The surface this binder covers is a mostly helical patch on a DUF6415 family natural product biosynthesis protein from Streptomyces chartreusis, where tryptophans and other nonpolar side chains lie among polar and charged ones. The binder is a 70-residue miniprotein. All structures and binding effects described here are computed, and none has been measured.

Target sequence: MSTAHEDTDTHARGPAAMRATVSWFLDQRTLPRHETLKLWDQDLAGFLRQLIPAIEELAASLPPGDVSGRVASVAVGEARARLHEPEAAGLHGETERVKRLARSVVSLCDQHATLTALRMCLTCDKPIKSDEAPVP

Starting binder sequence: MKKLDKEAYKEAKKLLKEHKELSSEELRNTAEKYDKKLNDEQPDFLMMIIYYILMGRIEEAEKKFKEYIR

This is the structural model for those sequences.
Amino acid sequence: MSTAHEDTDTHARGPAAMRATVSWFLDQRTLPRHETLKLWDQDLAGFLRQLIPAIEELAASLPPGDVSGRVASVAVGEARARLHEPEAAGLHGETERVKRLARSVVSLCDQHATLTALRMCLTCDKPIKSDEAPVP
Amino acid sequence: MKKLDKEAYKEAKKLLKEHKELSSEELRNTAEKYDKKLNDEQPDFLMMIIYYILMGRIEEAEKKFKEYIR
Repeated sequence: MSTAHEDTDTHARGPAAMRATVSWFLDQRTLPRHETLKLWDQDLAGFLRQLIPAIEELAASLPPGDVSGRVASVAVGEARARLHEPEAAGLHGETERVKRLARSVVSLCDQHATLTALRMCLTCDKPIKSDEAPVP
Repeated sequence: MKKLDKEAYKEAKKLLKEHKELSSEELRNTAEKYDKKLNDEQPDFLMMIIYYILMGRIEEAEKKFKEYIR
């Protein structure tokens, strides 16, 4: 079983790749320059816009009232609020705003992994044939 | 102006050639090294190349490189 290529190093697409990339950004000790910060801002917002509906779909497949689904919904709400924060008046303030977006990406990547694992556990018998009998 | 700093040019070309062998830690070390060496006018070019490599967008990194060298 060769899972070495599932992370698609040529494309930073999956949640695991998003998380690793964003952690790189958060671990930087120097302030990014304004052009580079704009690239991060755009891509982090795009990551959130991909993650939010994916997480909402996963949460909807869980039993009502599931704790993991409710925690994920709170994280999604925070991410949406951060997407609507106004631009700050300087490089330092903008860097902090973009870092908040990055922290939401990490959070949603973790929620995605948690909900995916829970979904698989509920259907672990036959992922191809049987997905009808949830066993809470 | 149109003459990219020779050091930044050589580093960007090396990064593009070796991108499959570079770790994220090596990319961070390069970014920190050149942030201190280059003045404010030059670091964004090299940082944008590093950014695209980190994102796995090698074609965009190459395009950016060509745009800066004509």

In the starting model, Ser24 and Arg28 of the binder's second helix meet target Trp24. Along the binder's third helix, Asp44 and Met48 lie by target Glu35, while Ile50, Tyr51, Tyr52, Leu54 and Met55 cover the region around target Trp24, Leu39 and Trp40. Binder Arg57, in the following loop, forms a salt bridge with target Asp43. Mutations always refer to the binder, and each mutant is built on and compared with the best design so far.

What does R28Q do to the starting design? Predicted binding is weaker. Binder Arg28 rests against target Trp24 and hydrogen-bonds to its backbone. Glutamine is shorter and uncharged, so it may be a poorer partner for the tryptophan, but the mutant cannot be placed reliably enough to check. Arginine stays.

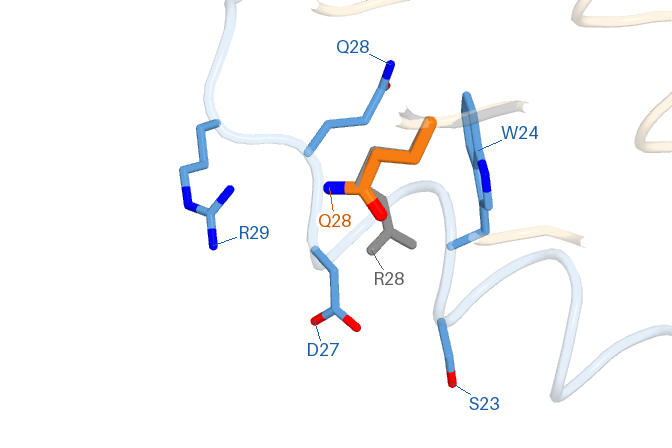
R28Q overlaid on the earlier pose near target Trp24, Asp27 and Gln28, with the old side chain gray, the new one orange and target residues blue. Each close-up shows one of several predicted models, with close polar atoms joined by dashes; only those that persist from model to model count as bonds in the text.

How does S24Y+M48S+M55W fare? It is much less likely to bind, by the model, and is set aside. Originally, binder Ser24 hydrogen-bonds through its backbone to target Trp24, Met48 meets target Glu35 and Leu39, and Met55 meets target Thr21, Asp43 and Phe47. The new rings could crowd the interface while serine leaves a gap, but no dependable complex emerges and the effects cannot be separated.

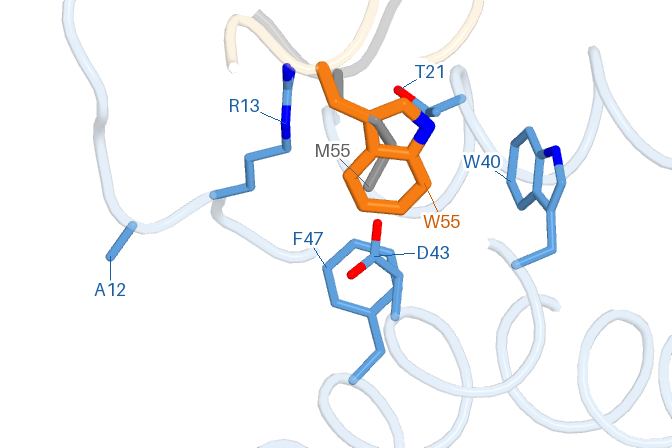
M55W with target Arg13, Thr21, Trp40, Asp43 and Phe47.

Does the charge reversal E21K matter? Predicted affinity is about the same. Neither glutamate nor lysine at this first-helix position keeps a consistent contact with the target, which probably explains the indifference. The starting design is retained.

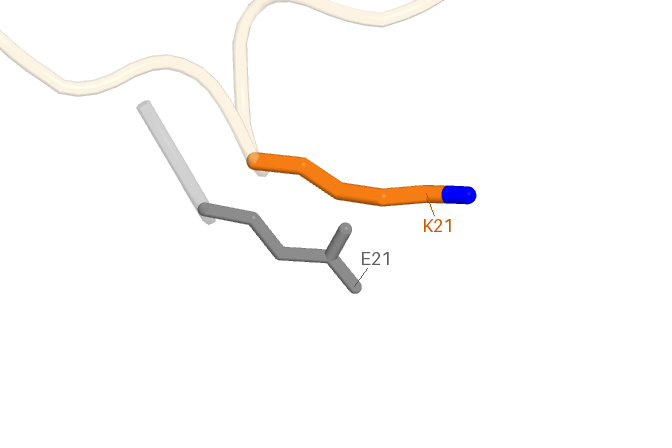
E21K, with no target residue near enough to be drawn.

What follows from E32A+D40T+Y52E? The combination is disfavored by the calculation and is dropped. Binder Glu32 and Asp40 only graze target Arg29 and Arg33, respectively, while Tyr52 leans on target Leu39. Removing acids near arginines could cost some attraction, and glutamate is a poor neighbor for leucine, though the mutant's placement is too uncertain to confirm either idea.

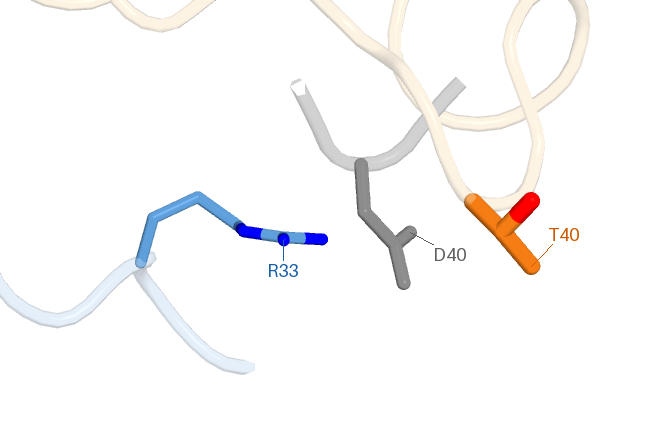
D40T overlaid on the earlier pose beside target Arg33.

What is the effect of Y51L, in the third helix? Predicted binding is much weaker. Binder Tyr51 lies against target Leu39 and Trp40 and hydrogen-bonds to the Leu39 backbone and to Asp43. Leucine has neither a flat ring nor a polar group, and the model finds no convincing way to seat the mutant. The site seems to need more than hydrophobic bulk, and the mutation is rejected.

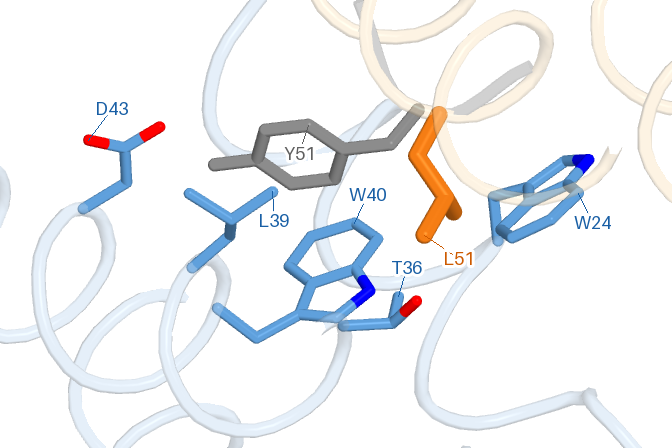
Y51L overlaid on the earlier pose among target Thr36, Leu39, Trp40 and Asp43.

How does L54M, an exchange of nonpolar residues, compare? Predicted affinity is lower, so leucine remains. Binder Leu54 nestles among target Thr21, Trp24 and Trp40. Its compact, branched shape may fit there better than a longer, more flexible methionine, although the mutant gives no trustworthy contacts for comparison.

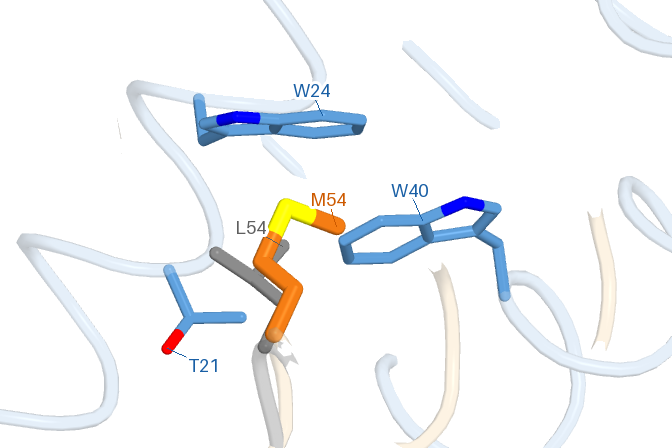
L54M overlaid on the earlier pose among target Thr21, Trp24 and Trp40.

What happens with L27R+D40F+Y51L? It is computed to be strongly unfavorable and is discarded. Binder Leu27 and Asp40 have only glancing contact with target Trp24 and Arg33, whereas Tyr51 is closely engaged. The mutant has no well-defined position on the target. Since Y51L alone carries a large predicted penalty, it could account for this result, leaving the other mutations untested on their own.

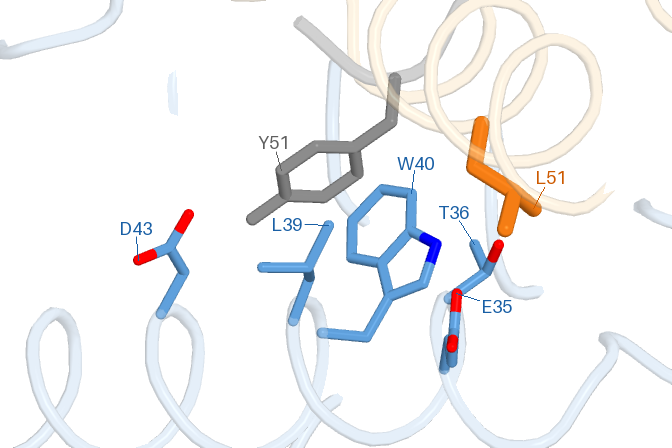
Y51L overlaid on the earlier pose with target Glu35, Thr36, Leu39, Trp40 and Asp43.

And S24M+L54D? This mutant is far less likely to bind, by the model, and is not kept. Aspartate puts a charge where binder Leu54 meets target Trp24 and Trp40, and burying a carboxylate without a partner is generally costly. Methionine might also disturb the backbone hydrogen bond from binder Ser24 to target Trp24. The binding geometry is unresolved, and neither mutation is isolated.

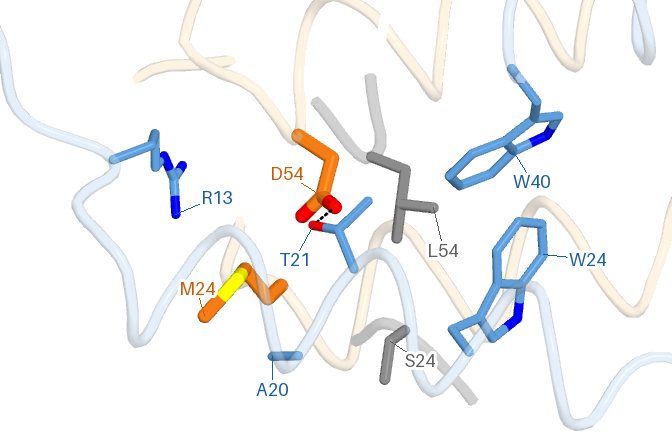
L54D and S24M with target Arg13, Thr21, Trp24 and Trp40.

What does A31V do in the second helix? Predicted binding is stronger. Binder Ala31 has no lasting contact with the target, but valine reaches target Trp24, while binder Ile50 loses its contact with that residue. The added methyl groups plausibly give the tryptophan better nonpolar cover. This mutant becomes the best design so far.

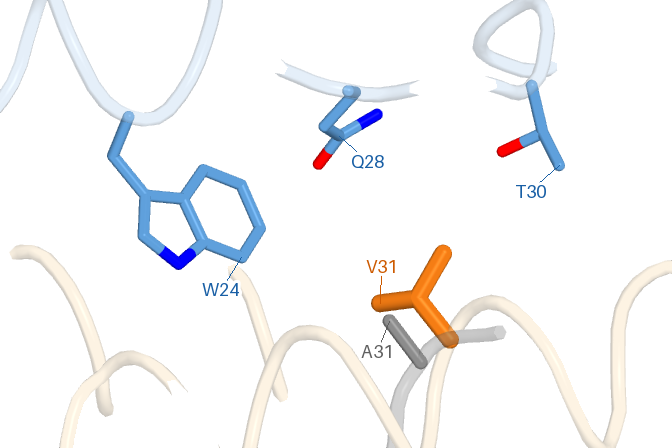
A31V with target Trp24, Gln28 and Thr30.

With Val31 in place, how does R28Q fare? It is strongly disfavored by the calculation. Here binder Arg28 touches target Trp24 and Asp27 and hydrogen-bonds to the Trp24 backbone. Glutamine touches target Trp24 and Gln28, but the hydrogen bond and the Asp27 contact disappear, and binder Met48 parts from target Glu35. Merely reaching the tryptophan appears insufficient, and arginine is retained.

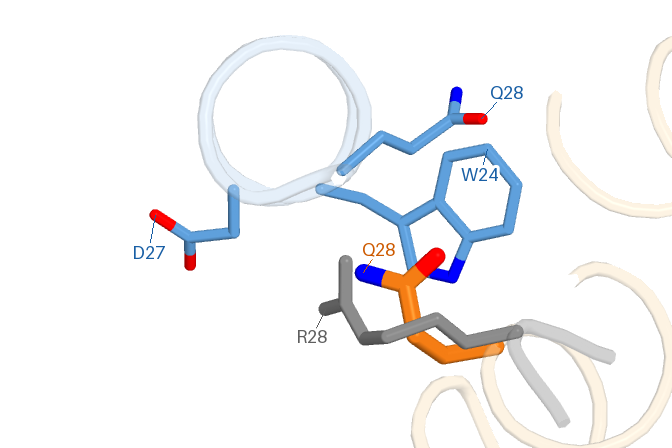
R28Q with the target's Trp24, Asp27 and Gln28.

What comes of L27W+N39T? Predicted affinity is much lower, and neither mutation is kept. Binder Leu27 only brushes target Trp24, as the binder's loop residue Asn39 does target Arg33. These faint contacts do not explain so large a change, and the mutant yields no reliable complex to inspect.

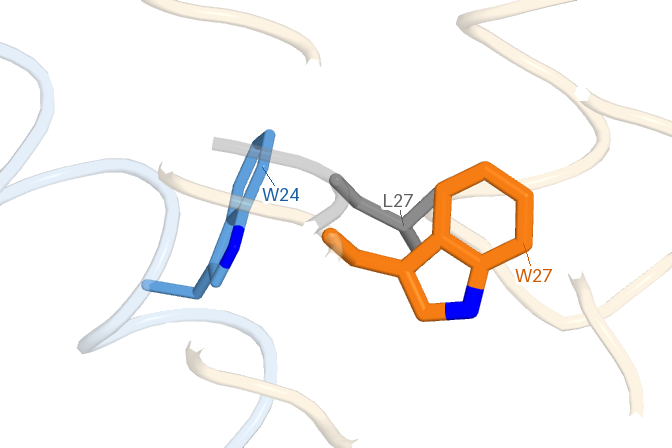
L27W overlaid on the earlier pose beside target Trp24.

How does E32D+Y51H compare? It is favored by the calculation, and both mutations are carried forward. Binder His51 keeps tyrosine's contacts with target Leu39 and Trp40 and its hydrogen bond to Asp43, and now bonds to Trp40 instead of the Leu39 backbone. It gives up contact with target Thr36, which binder Met47 picks up. Meanwhile, the salt bridges from binder positions 32 and 35 to target Arg29 and Arg33 are lost. A small polar ring may suit position 51, but the gain belongs to the pair.

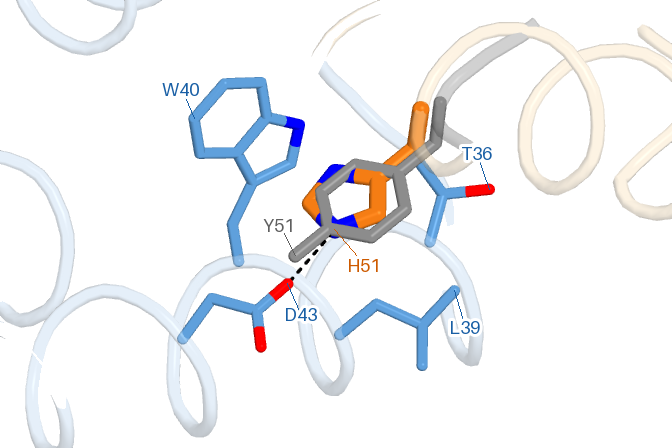
Y51H with target Thr36, Leu39, Trp40 and Asp43.

What is the result of L27I+R28A? Predicted binding is far weaker, so the pair is dropped. In the best design so far, binder Arg28 lies against target Trp24 and Leu27 hardly reaches it. Alanine would remove most of that covering surface, a plausible cause, though isoleucine may contribute and the mutant's position is uncertain.

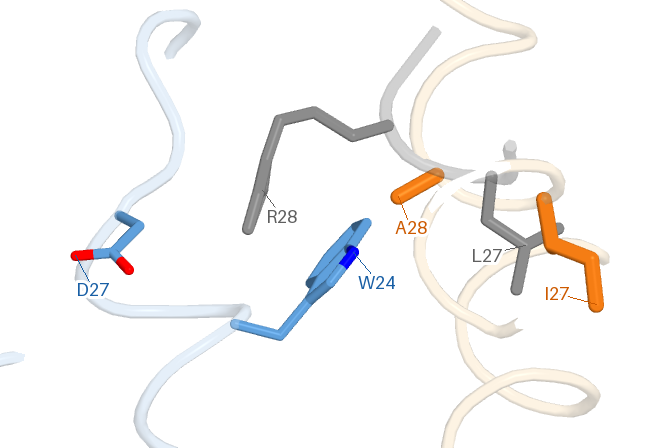
R28A and L27I overlaid on the earlier pose near target Trp24 and Asp27.

Where does R28K+M48Q+H51Y lead? It is computed to be highly unfavorable and is not adopted. Lysine keeps the positive charge but only skims target Trp24. Binder Gln48 hydrogen-bonds to target Glu35 but loses methionine's contact with Leu39, and Tyr51 lacks histidine's hydrogen bond to target Trp40. New contacts from binder Leu27 to target Trp24 and from binder Asp35 to target Thr30 apparently do not compensate. No single mutation can be assigned the loss.

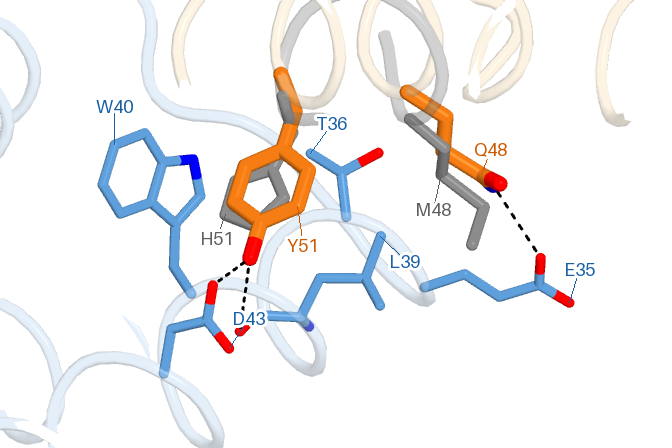
H51Y and M48Q with target Glu35, Thr36, Leu39, Trp40 and Asp43.

What about E60P, in the fourth helix? It is less likely to bind, by the model, so glutamate stays. Neither residue holds a contact with the target. Elsewhere, binder Asp44 loses its hydrogen bond to the backbone of target Thr36 and Leu54 leaves target Thr21, while Arg28 gains contact with target Asp27. Proline constrains the backbone and might shift the neighboring helix, an indirect effect that the contacts cannot establish.

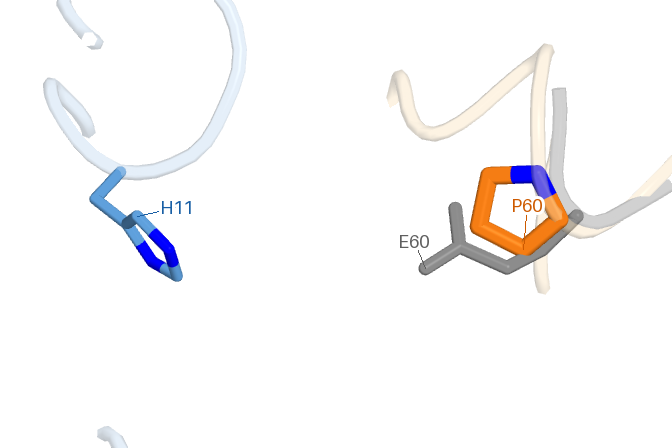
E60P with target His11.

How does R28L perform? Predicted affinity is much lower, and the mutation is rejected. Leucine still touches target Trp24, but the binder shifts. Binder Ser24 loses its hydrogen bond to that tryptophan, and Asp44 loses its bonds to the backbone of target Glu35 and Thr36 while approaching Glu35's negative charge. Arginine's long side chain and flat, charged tip may set the binder's position against the indole ring in a way that leucine and glutamine cannot.

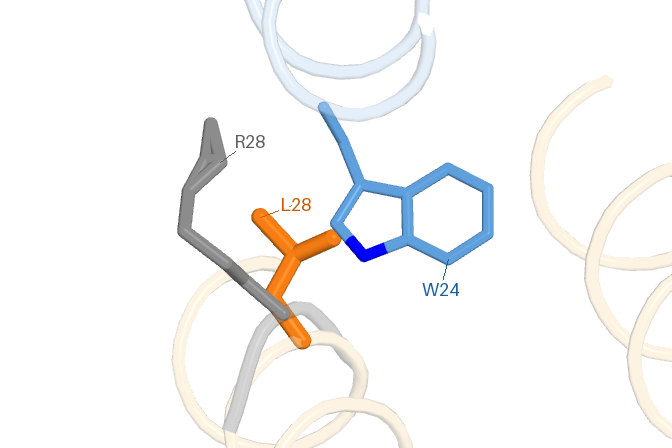
R28L beside target Trp24, with the earlier binder overlaid on the new pose.

What does M47Q do in the third helix? It is computed to be favorable and joins the best design so far. Binder Met47 touches target Thr36. Glutamine keeps that contact, reaches target Arg33 and hydrogen-bonds to its backbone. The salt bridge from binder Asp35 to Arg33 also returns, although Leu54 loses contact with target Thr21. An amide probably suits this spot because it can pair with backbone groups left available in the target's loop.

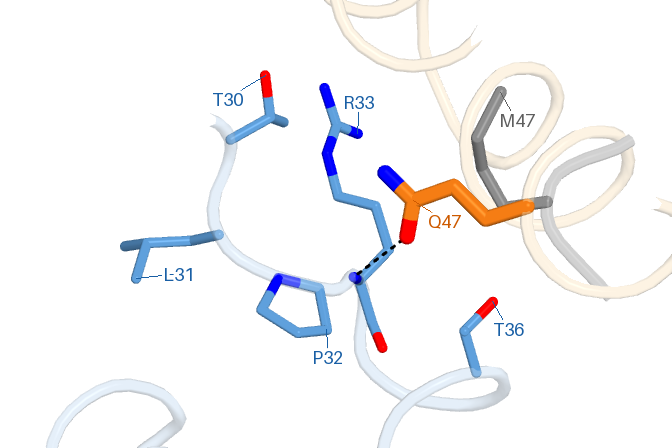
M47Q with target Thr30, Leu31, Pro32, Arg33 and Thr36.

How does P43M+M48Q+F65L fare? Predicted binding is stronger, and all three mutations are kept. Binder Met43 meets target Arg33 as proline does, Gln48 preserves methionine's contacts with target Glu35, Thr36 and Leu39, and position 65 remains without a regular target partner. The new contacts arise nearby: binder Asp40 forms a salt bridge with target Arg33, and Gln47 touches target Pro32 and hydrogen-bonds to the Leu31 backbone. The third helix may settle more closely against the target's loop, but which mutation is responsible is unknown.

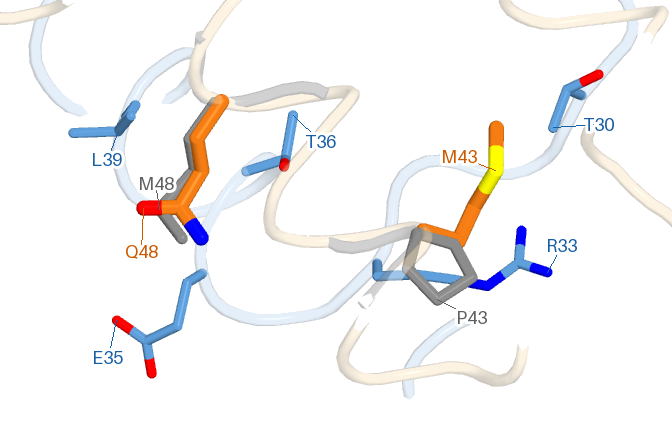
M48Q and P43M with target Thr30, Arg33, Glu35, Thr36 and Leu39.

That mutant is the best design overall, carrying A31V+E32D+P43M+M47Q+M48Q+Y51H+F65L. Its predicted binding is much stronger than that of the starting design, and its interface is modelled with confidence.

Final binder sequence: MKKLDKEAYKEAKKLLKEHKELSSEELRNTVDKYDKKLNDEQMDFLQQIIHYILMGRIEEAEKKLKEYIR

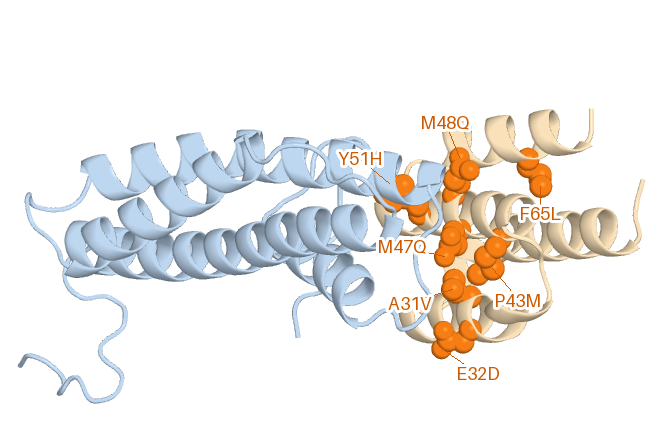
The whole final complex, with the target pale blue, the binder pale orange and side chains that differ from the start shown as orange spheres.

The predictions favor a binder that covers the target's tryptophans with well-matched shapes. At binder position 28, against target Trp24, they prefer arginine: glutamine and leucine are each disfavored, as are the combinations containing alanine or lysine. At position 54, between target Trp24 and Trp40, they prefer leucine. At position 51 they favor a ring that can hydrogen-bond to target Asp43, with histidine also bonding to Trp40. Valine is preferred to alanine at position 31, where it first meets target Trp24 and, in the final model, Thr30.

Around this core, the favored design answers the target's loop and the adjoining helix with polar groups. Binder Gln47 bonds to the backbone of target Leu31 and Arg33, and Asp44 to that of target Glu35 and Thr36. Binder Asp35 and Asp40 pair with target Arg33, and Arg57 with target Asp43. Binder Tyr52 and Met55 add cover over target Leu39 and Phe47. Of these, only Gln47 is supported by a mutation made alone.

The predictions argue against replacing binder Arg28, putting leucine at position 51, exchanging Leu54 for methionine or introducing proline at position 60. Less directly, because the evidence comes from combined mutations, they also discourage acids at binder positions 52 and 54 and bulky rings at 24, 27 and 55.